A surface rich in glutamate poses a particular chemical problem: a binder must displace water from charged groups while also fitting the nonpolar side chains between them. The site on this bacterial CYTH domain-containing protein was of that kind, with acidic, aromatic and aliphatic residues spread over strands and adjoining loops. All structures and binding effects described here were predicted, not measured, and may be mistaken.

The target sequence was: MEIERKFLVLNDDFKAKATAVHNIIQAYLVADERCTVRIRLCNDEAYLTIKGKTNEGGLSRSEYEYSVPFEEAKEMLTLCLPGYIMKQRYCVPHKGHVWEVDVFEGRHKGLVIAEVELATEDESIELPDWIGNEVTGDKRYYNSFIAGIQK

The starting binder was a 124-residue nanobody: DVQLVESGGGLVQPGGSLRLSCAASGRTFSVLTQGWFRQAPGKEREFIGAIRVPSGSPYYAVSEKGRFTISRDNSKNTLYLQMNSLRPEDTAVYYCAARRTHKIYLPEGAVDYWGQGTLVTVSS

A model of the two together, with the target as the first chain:
Amino acid sequence: MEIERKFLVLNDDFKAKATAVHNIIQAYLVADERCTVRIRLCNDEAYLTIKGKTNEGGLSRSEYEYSVPFEEAKEMLTLCLPGYIMKQRYCVPHKGHVWEVDVFEGRHKGLVIAEVELATEDESIELPDWIGNEVTGDKRYYNSFIAGIQK
Amino acid sequence: DVQLVESGGGLVQPGGSLRLSCAASGRTFSVLTQGWFRQAPGKEREFIGAIRVPSGSPYYAVSEKGRFTISRDNSKNTLYLQMNSLRPEDTAVYYCAARRTHKIYLPEGAVDYWGQGTLVTVSS
């Protein structure tokens, strides 16, 4: 189960506070309202991820993930639906949580989305000063929509 | 199912060192992130750090302050926590944790598998 909230950002102050940066390339074998099946390259590692439908609150979804061989993942990307996501993920600690701030590249350059994973749907968080409007549950900010796959 | 078994806890003097181990067994192919938590008496469980399986640099909580090192022996499915320059405030039960996702942050509620814990006591 994955529980998270999503936000837009106001500025790039998060970059100086990041403790890790990951390079991500991903695409989708399946992307519809019921589930997504995603191939992701993250630095030198690769993953197959299946996510279920987001709940009514917009915070939670089932998640199943497996490590796959990197070279096979590159081959599997050729089987995916058209529409790749390329982004850098900044990992930013703040007040007991770690924020994942995605800076999109390529066709989506300029888009920045911050996510924070929660232990429970009602967990309180302290927002960093660089966080803007919350977009949790807004389908326009789902990776599958950004990739141009889901309509 | 995945089982996590911690070992290596015990009594150590201030300034000493200790290495904790966490042996993983069962359906370990689905474990993508492992990490350490600790819980001091009367306190909430605190995230120490984590590492991606099978390869990855460790990620540490900001409060760790450089005294602890996380590593893995992939051939033994064993996670380690090397603790140096130990202080009385490091006294806690230390828990091994694992997730079925590559996310490096382990919020307590998102942990898929917990070990039973091993007690570390730092006292003269």

Residues were numbered sequentially along each chain, without an antibody scheme. Initially, the binder's CDR3 formed salt bridges through Arg99 and Lys103, while its Thr101 and His102 hydrogen-bonded to target Glu65. In CDR2, Arg52 paired with target Glu45, and in CDR1, Leu32 lay across target Tyr47 and Glu65 to Ser67. Each trial mutated the baseline, meaning the best binder so far, and was judged against it.

The first trial, Leu32→Pro + Gly56→Arg + His102→Tyr + Tyr105→His, decreased predicted affinity sharply. His102 had hydrogen-bonded to target Arg40 and Glu65, and Tyr105 had rested on target Val98. The variant could not be placed reliably on the target, so its contacts were unknown and no single mutation could be blamed.

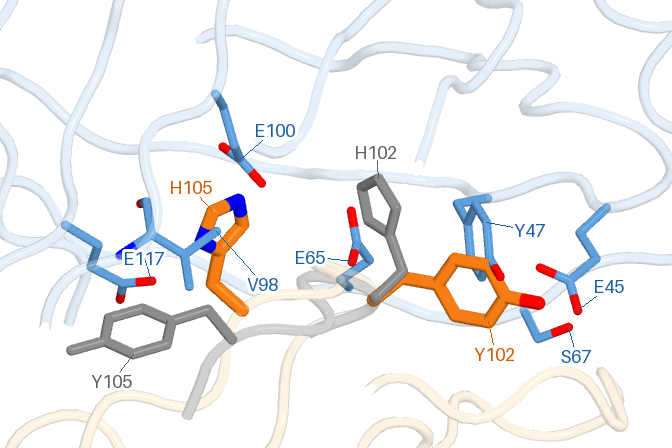
His102→Tyr + Tyr105→His are laid onto the earlier pose, with old side chains gray, new ones orange and target residues, including Tyr47, Glu65 and Val98, blue. The close-ups each come from a single predicted structure, whose polar contacts are dashed; the text follows the consensus of the predictions, so the two can differ.

With Thr101→Val + Lys103→Arg + Pro107→Leu + Ala110→Lys, computed binding went up greatly. Val101 traded a hydrogen bond to target Glu65 for packing against Glu63 and Glu65. Arg103 kept the salt bridge to target Glu2 but exchanged Glu4 and Glu100 for Glu63 and Glu117. Leu107 extended proline's contact with target Glu117 to Leu118 and Ala119. Where alanine had only grazed the target, Lys110 also lay against Leu118 and Ala119 and hydrogen-bonded to the Met1 backbone. Wider coverage of these target loops plausibly helped, although the mutations were not separated. This variant became the baseline.

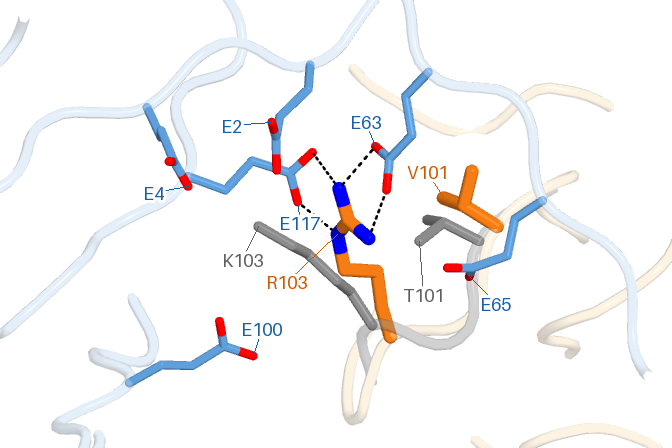
Lys103→Arg + Thr101→Val are shown with target Glu2, Glu63, Glu65 and Glu117.

Val101→Thr + His102→Ser + Arg103→Gly + Tyr105→Phe gave a much poorer predicted binder. No dependable binding geometry emerged. Glycine could not replace arginine's salt bridges to the target glutamates, a possible cause that was entangled with the other CDR3 changes.

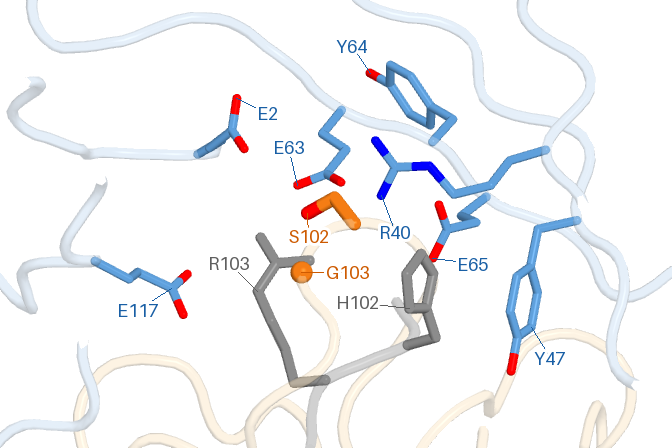
His102→Ser + Arg103→Gly are laid onto the earlier pose near target Glu2, Tyr47, Glu63, Glu65 and Glu117.

Lys110→Asn alone made the modelled interface deteriorate markedly. Asparagine hydrogen-bonded to the backbone of target Leu118, but gave up the bond to Met1 and the packing on Leu118 and Ala119. The position therefore seemed to need reach, since lysine's methylene chain could lie along one loop while its tip met another.

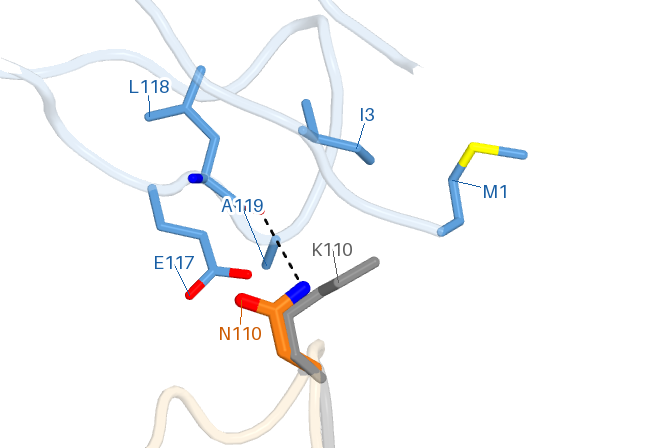
Lys110→Asn is shown with target Met1, Leu118 and Ala119.

After Arg52→Gly + Ser55→Gly + His102→Thr + Lys110→Arg, predicted affinity decreased. Arg110 preserved lysine's contacts and added packing on target Met1 and Ile3, while Thr102 still hydrogen-bonded to target Glu65. Gly52, however, lost the salt bridge to target Glu45. Any benefit at position 110 may have been outweighed by the accompanying mutations.

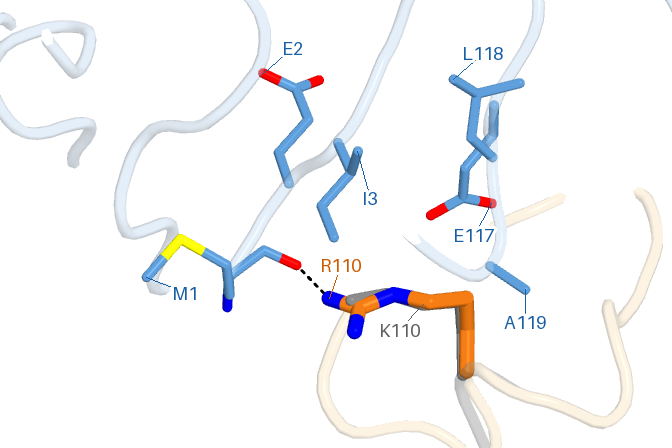
Lys110→Arg is shown with target Met1, Ile3, Leu118 and Ala119.

Leu32→Thr + Val53→Ala + Ser55→Asp + His102→Ile sent computed binding down steeply. The variant's placement was uncertain, leaving only chemical inference: Ile102 had no side-chain group to hydrogen-bond with target Glu65, and Asp55 would have brought negative charge near target Glu45.

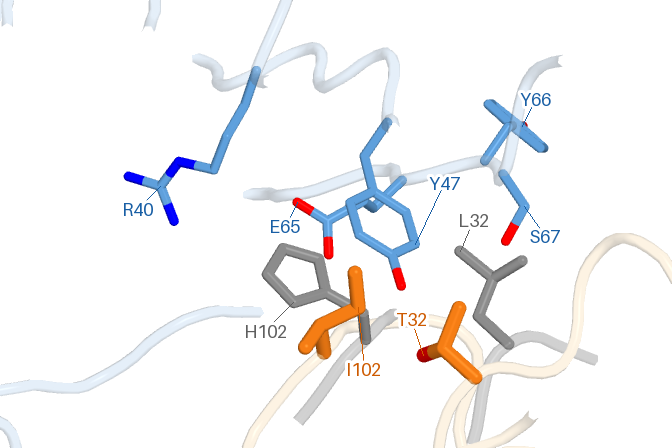
His102→Ile + Leu32→Thr are shown with target Arg40, Tyr47, Glu65, Tyr66 and Ser67.

Tried by itself, His102→Thr produced a poorer predicted binder. Like histidine, threonine touched target Tyr47 and bonded to Glu65 through both backbone and side chain. Contacts elsewhere were both gained and lost, and did not clearly explain the result. The flat imidazole ring may simply have fitted better than a branched side chain.

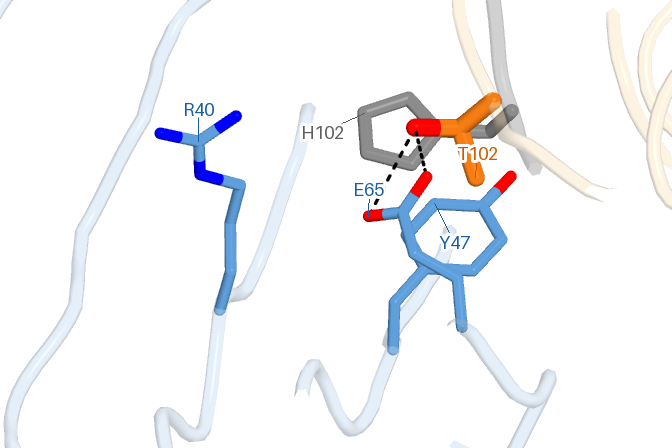
His102→Thr is shown with target Arg40, Tyr47 and Glu65.

Under Val53→Trp + Val101→Thr + His102→Ser + Tyr105→Phe, the modelled interface deteriorated. Trp53 packed against target Ser67 in place of a backbone hydrogen bond, Phe105 reached target His97 as well as Val98, and Ser102 kept the hydrogen bonds to target Glu65. Both Thr101 and Ser102 packed less against that glutamate's strand, a loss that the aromatic contacts perhaps could not repay.

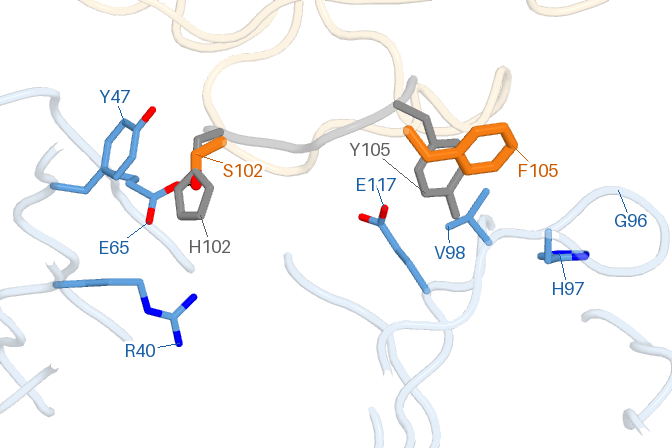
His102→Ser + Tyr105→Phe are shown with target Tyr47, Glu65, His97 and Val98.

For Ser55→Asn + Tyr59→Ala + Val101→Tyr + Leu107→Phe, the decrease in predicted affinity was large. Phe107 covered the same residues as leucine, and Tyr101 hydrogen-bonded to the target backbone at Met1 and Glu63. Against this, Ala59 lost tyrosine's hydrogen bond to target Thr19, and binder Arg103 parted from target Glu63. Either loss could have contributed.

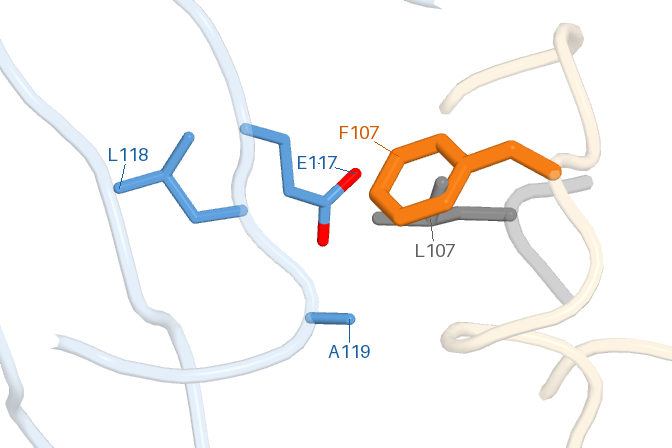
Leu107→Phe is shown with target Glu117, Leu118 and Ala119.

When His102→Tyr was introduced alone, computed binding went down considerably. Tyrosine still lay against target Tyr47 and kept the backbone hydrogen bond to Glu65, but the side-chain bond and packing with that glutamate disappeared. Together with the threonine result, this suggested that the position depended on both histidine's compact ring and its hydrogen bonding.

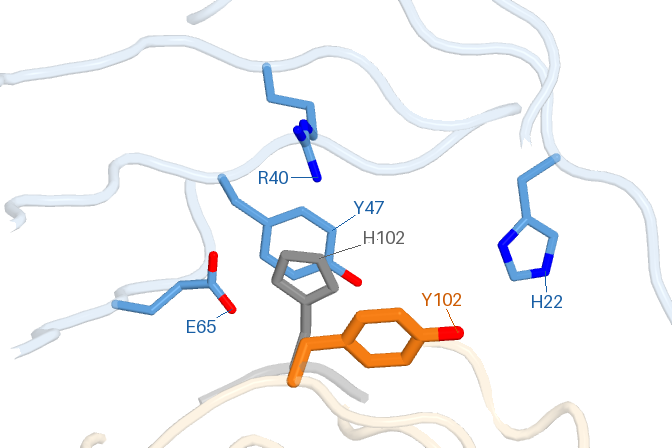
His102→Tyr is shown with target His22, Arg40, Tyr47 and Glu65.

Ile104→Leu decreased predicted affinity. Both isomers contacted target Cys91 and no other interaction changed, so the contacts offered no explanation. Moving the branch point may have altered the local fit or the loop's preferred conformation.

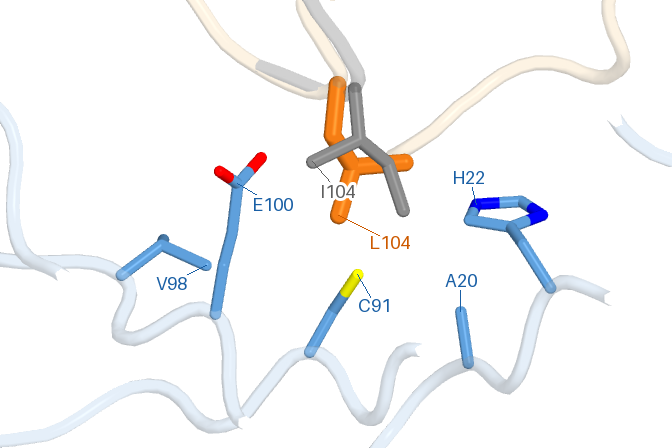
Ile104→Leu is shown with target Ala20, His22, Cys91 and Val98.

Pro54→His + Tyr59→Thr + Arg99→Tyr + Val101→Arg yielded a far poorer predicted binder. No credible complex was obtained. The mutations removed the charge that had paired Arg99 with target Glu117 and shortened the side chain that had reached target Thr19. A new positive charge at binder position 101 apparently did not compensate.

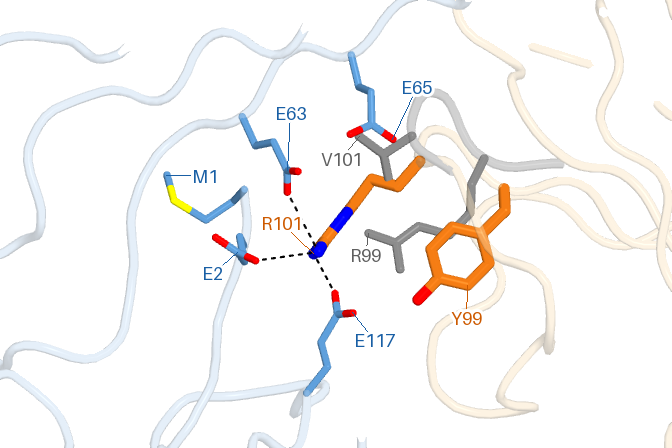
Val101→Arg + Arg99→Tyr are shown with target Glu2, Glu63, Glu65 and Glu117.

With Ser55→Met, the modelled interface deteriorated severely. Both side chains only brushed target Glu45. Elsewhere, binder Val53 lost its backbone hydrogen bond to target Ser67, and binder Leu32 regained contact with target Tyr47. These small shifts did not account for so large an effect, though methionine may have been too bulky for this part of CDR2.

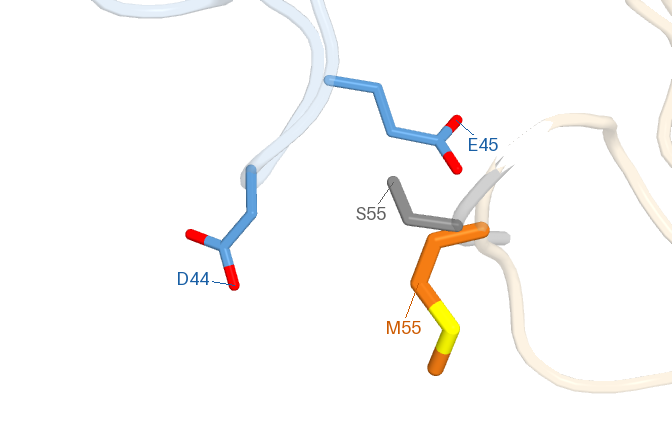
Ser55→Met is shown with target Asp44 and Glu45.

Arg52→Tyr drove computed binding down sharply. The salt bridge to target Glu45 gave way to a glancing contact with His22, and CDR2 lost backbone hydrogen bonds to target Glu45 and Ser67. A neutral ring was presumably a poor substitute for a long cationic side chain beside this carboxylate.

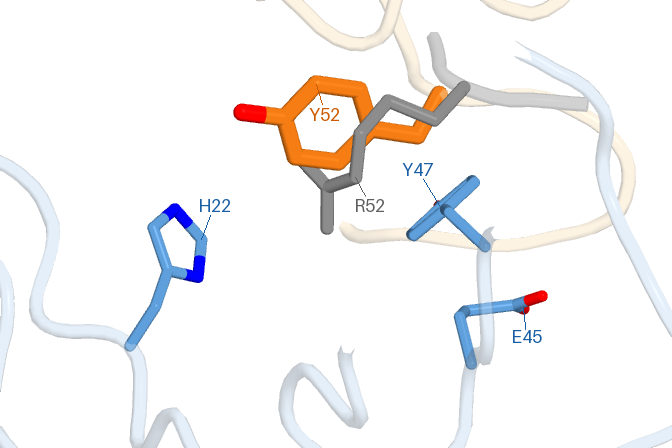
Arg52→Tyr is shown with target His22, Glu45 and Tyr47.

Pro54→Ala increased predicted affinity. Proline had scarcely reached target Ser67, whereas alanine packed against target Glu45, as did the neighbouring binder Ser55. Binder Leu32 also recovered contact with target Tyr47. The gain came despite the loss of backbone hydrogen bonds from binder Val53 and Gly56, and of Val101's contact with target Glu65. Removing the proline ring may have let CDR2 settle around target Glu45. The mutation was carried into the baseline.

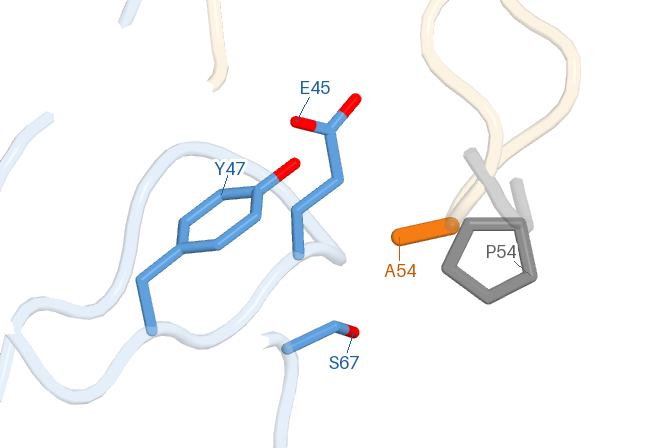
Pro54→Ala is shown with target Glu45, Tyr47 and Ser67.

The variant Ala54→His + Val101→His + Arg103→Ser + Lys110→Phe was a much poorer predicted binder. Its position on the target remained unresolved. Ser103 could not sustain salt bridges to target Glu63 and Glu117, nor could the Phe110 side chain hydrogen-bond to target Met1, and the histidines may have crowded places held by smaller residues.

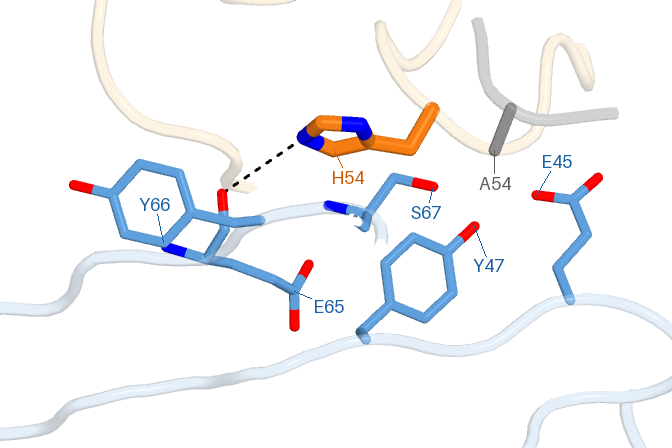
Ala54→His is shown with target Glu45, Tyr47 and Ser67.

Following Arg52→Lys + Arg99→Gly + Val101→Gly + Tyr105→Phe, computed binding went down heavily. Again there was no trustworthy model of the complex. The glycines removed side chains that had engaged target Glu117 and Glu63 and may have loosened CDR3, so the trial could not show whether lysine was tolerated at binder position 52.

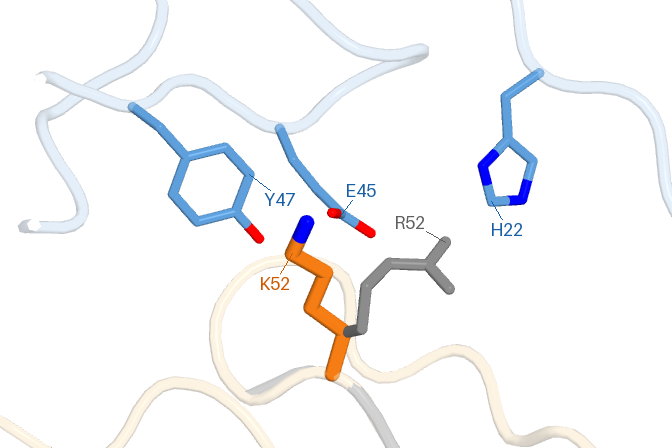
Arg52→Lys is laid onto the earlier pose beside target His22, Glu45 and Tyr47.

On its own, Val101→Thr made the modelled interface deteriorate. Valine had packed against target Glu63, but the similarly shaped threonine only skimmed Glu63 and Glu65. Binder Ile104 also lost contact with target His22 and Cys91, while binder Arg103 gained salt bridges to target Glu4 and Glu100. Nonpolar packing thus seemed to matter more here than additional charge pairs.

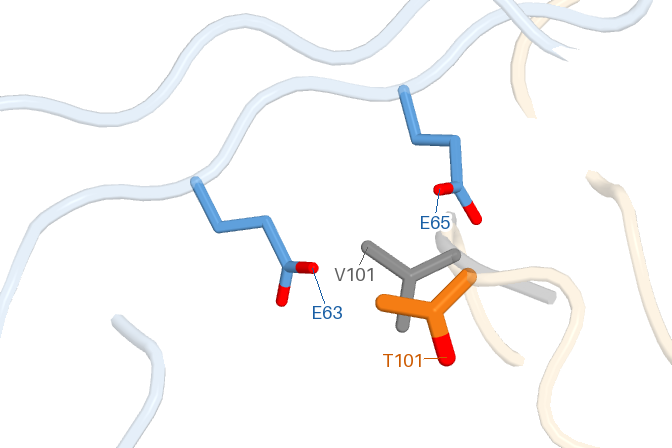
Val101→Thr is shown with target Glu63 and Glu65.

The best design overall carried Pro54→Ala + Thr101→Val + Lys103→Arg + Pro107→Leu + Ala110→Lys. It was a far better predicted binder than the starting nanobody, and its interface was modelled with confidence.

Its sequence was: DVQLVESGGGLVQPGGSLRLSCAASGRTFSVLTQGWFRQAPGKEREFIGAIRVASGSPYYAVSEKGRFTISRDNSKNTLYLQMNSLRPEDTAVYYCAARRVHRIYLLEGKVDYWGQGTLVTVSS

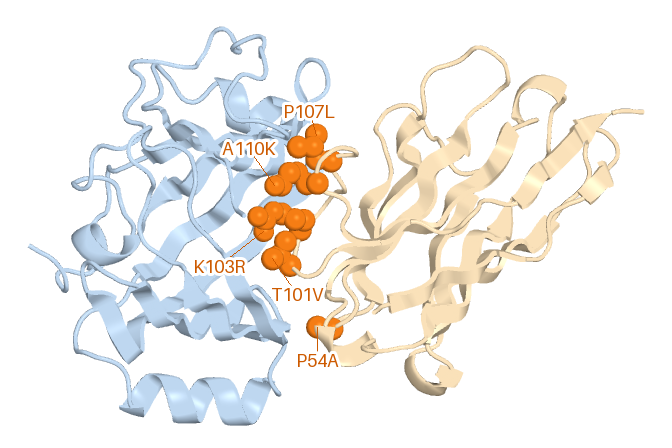
The final complex is shown with the target pale blue, the binder pale orange and the side chains that differ from the start as orange spheres.

Taken together, the predictions favored a binder that met the target's glutamates with well-placed positive charges and close packing. Binder Arg52 paired with target Glu45, Arg99 with target Glu117, and Arg103 with target Glu63 and Glu117, although only Arg52 was tested alone. In CDR3, single mutations supported histidine at 102 against target Tyr47 and Glu65, nonpolar valine at 101 against target Glu63, isoleucine at 104 against target Cys91, and a long hydrogen-bond donor such as lysine at 110, spanning target Met1, Leu118 and Ala119. In CDR2, they supported small residues, alanine at 54 and serine at 55, beside target Glu45. Binder Leu32, Tyr105 and Leu107 supplied further packing and Tyr59 a hydrogen bond, but their individual worth was not isolated. The predictions argued against neutralizing position 52, adding bulk at 55, making 101 polar, shortening 110 or replacing His102, even with a residue that appeared to keep its contacts.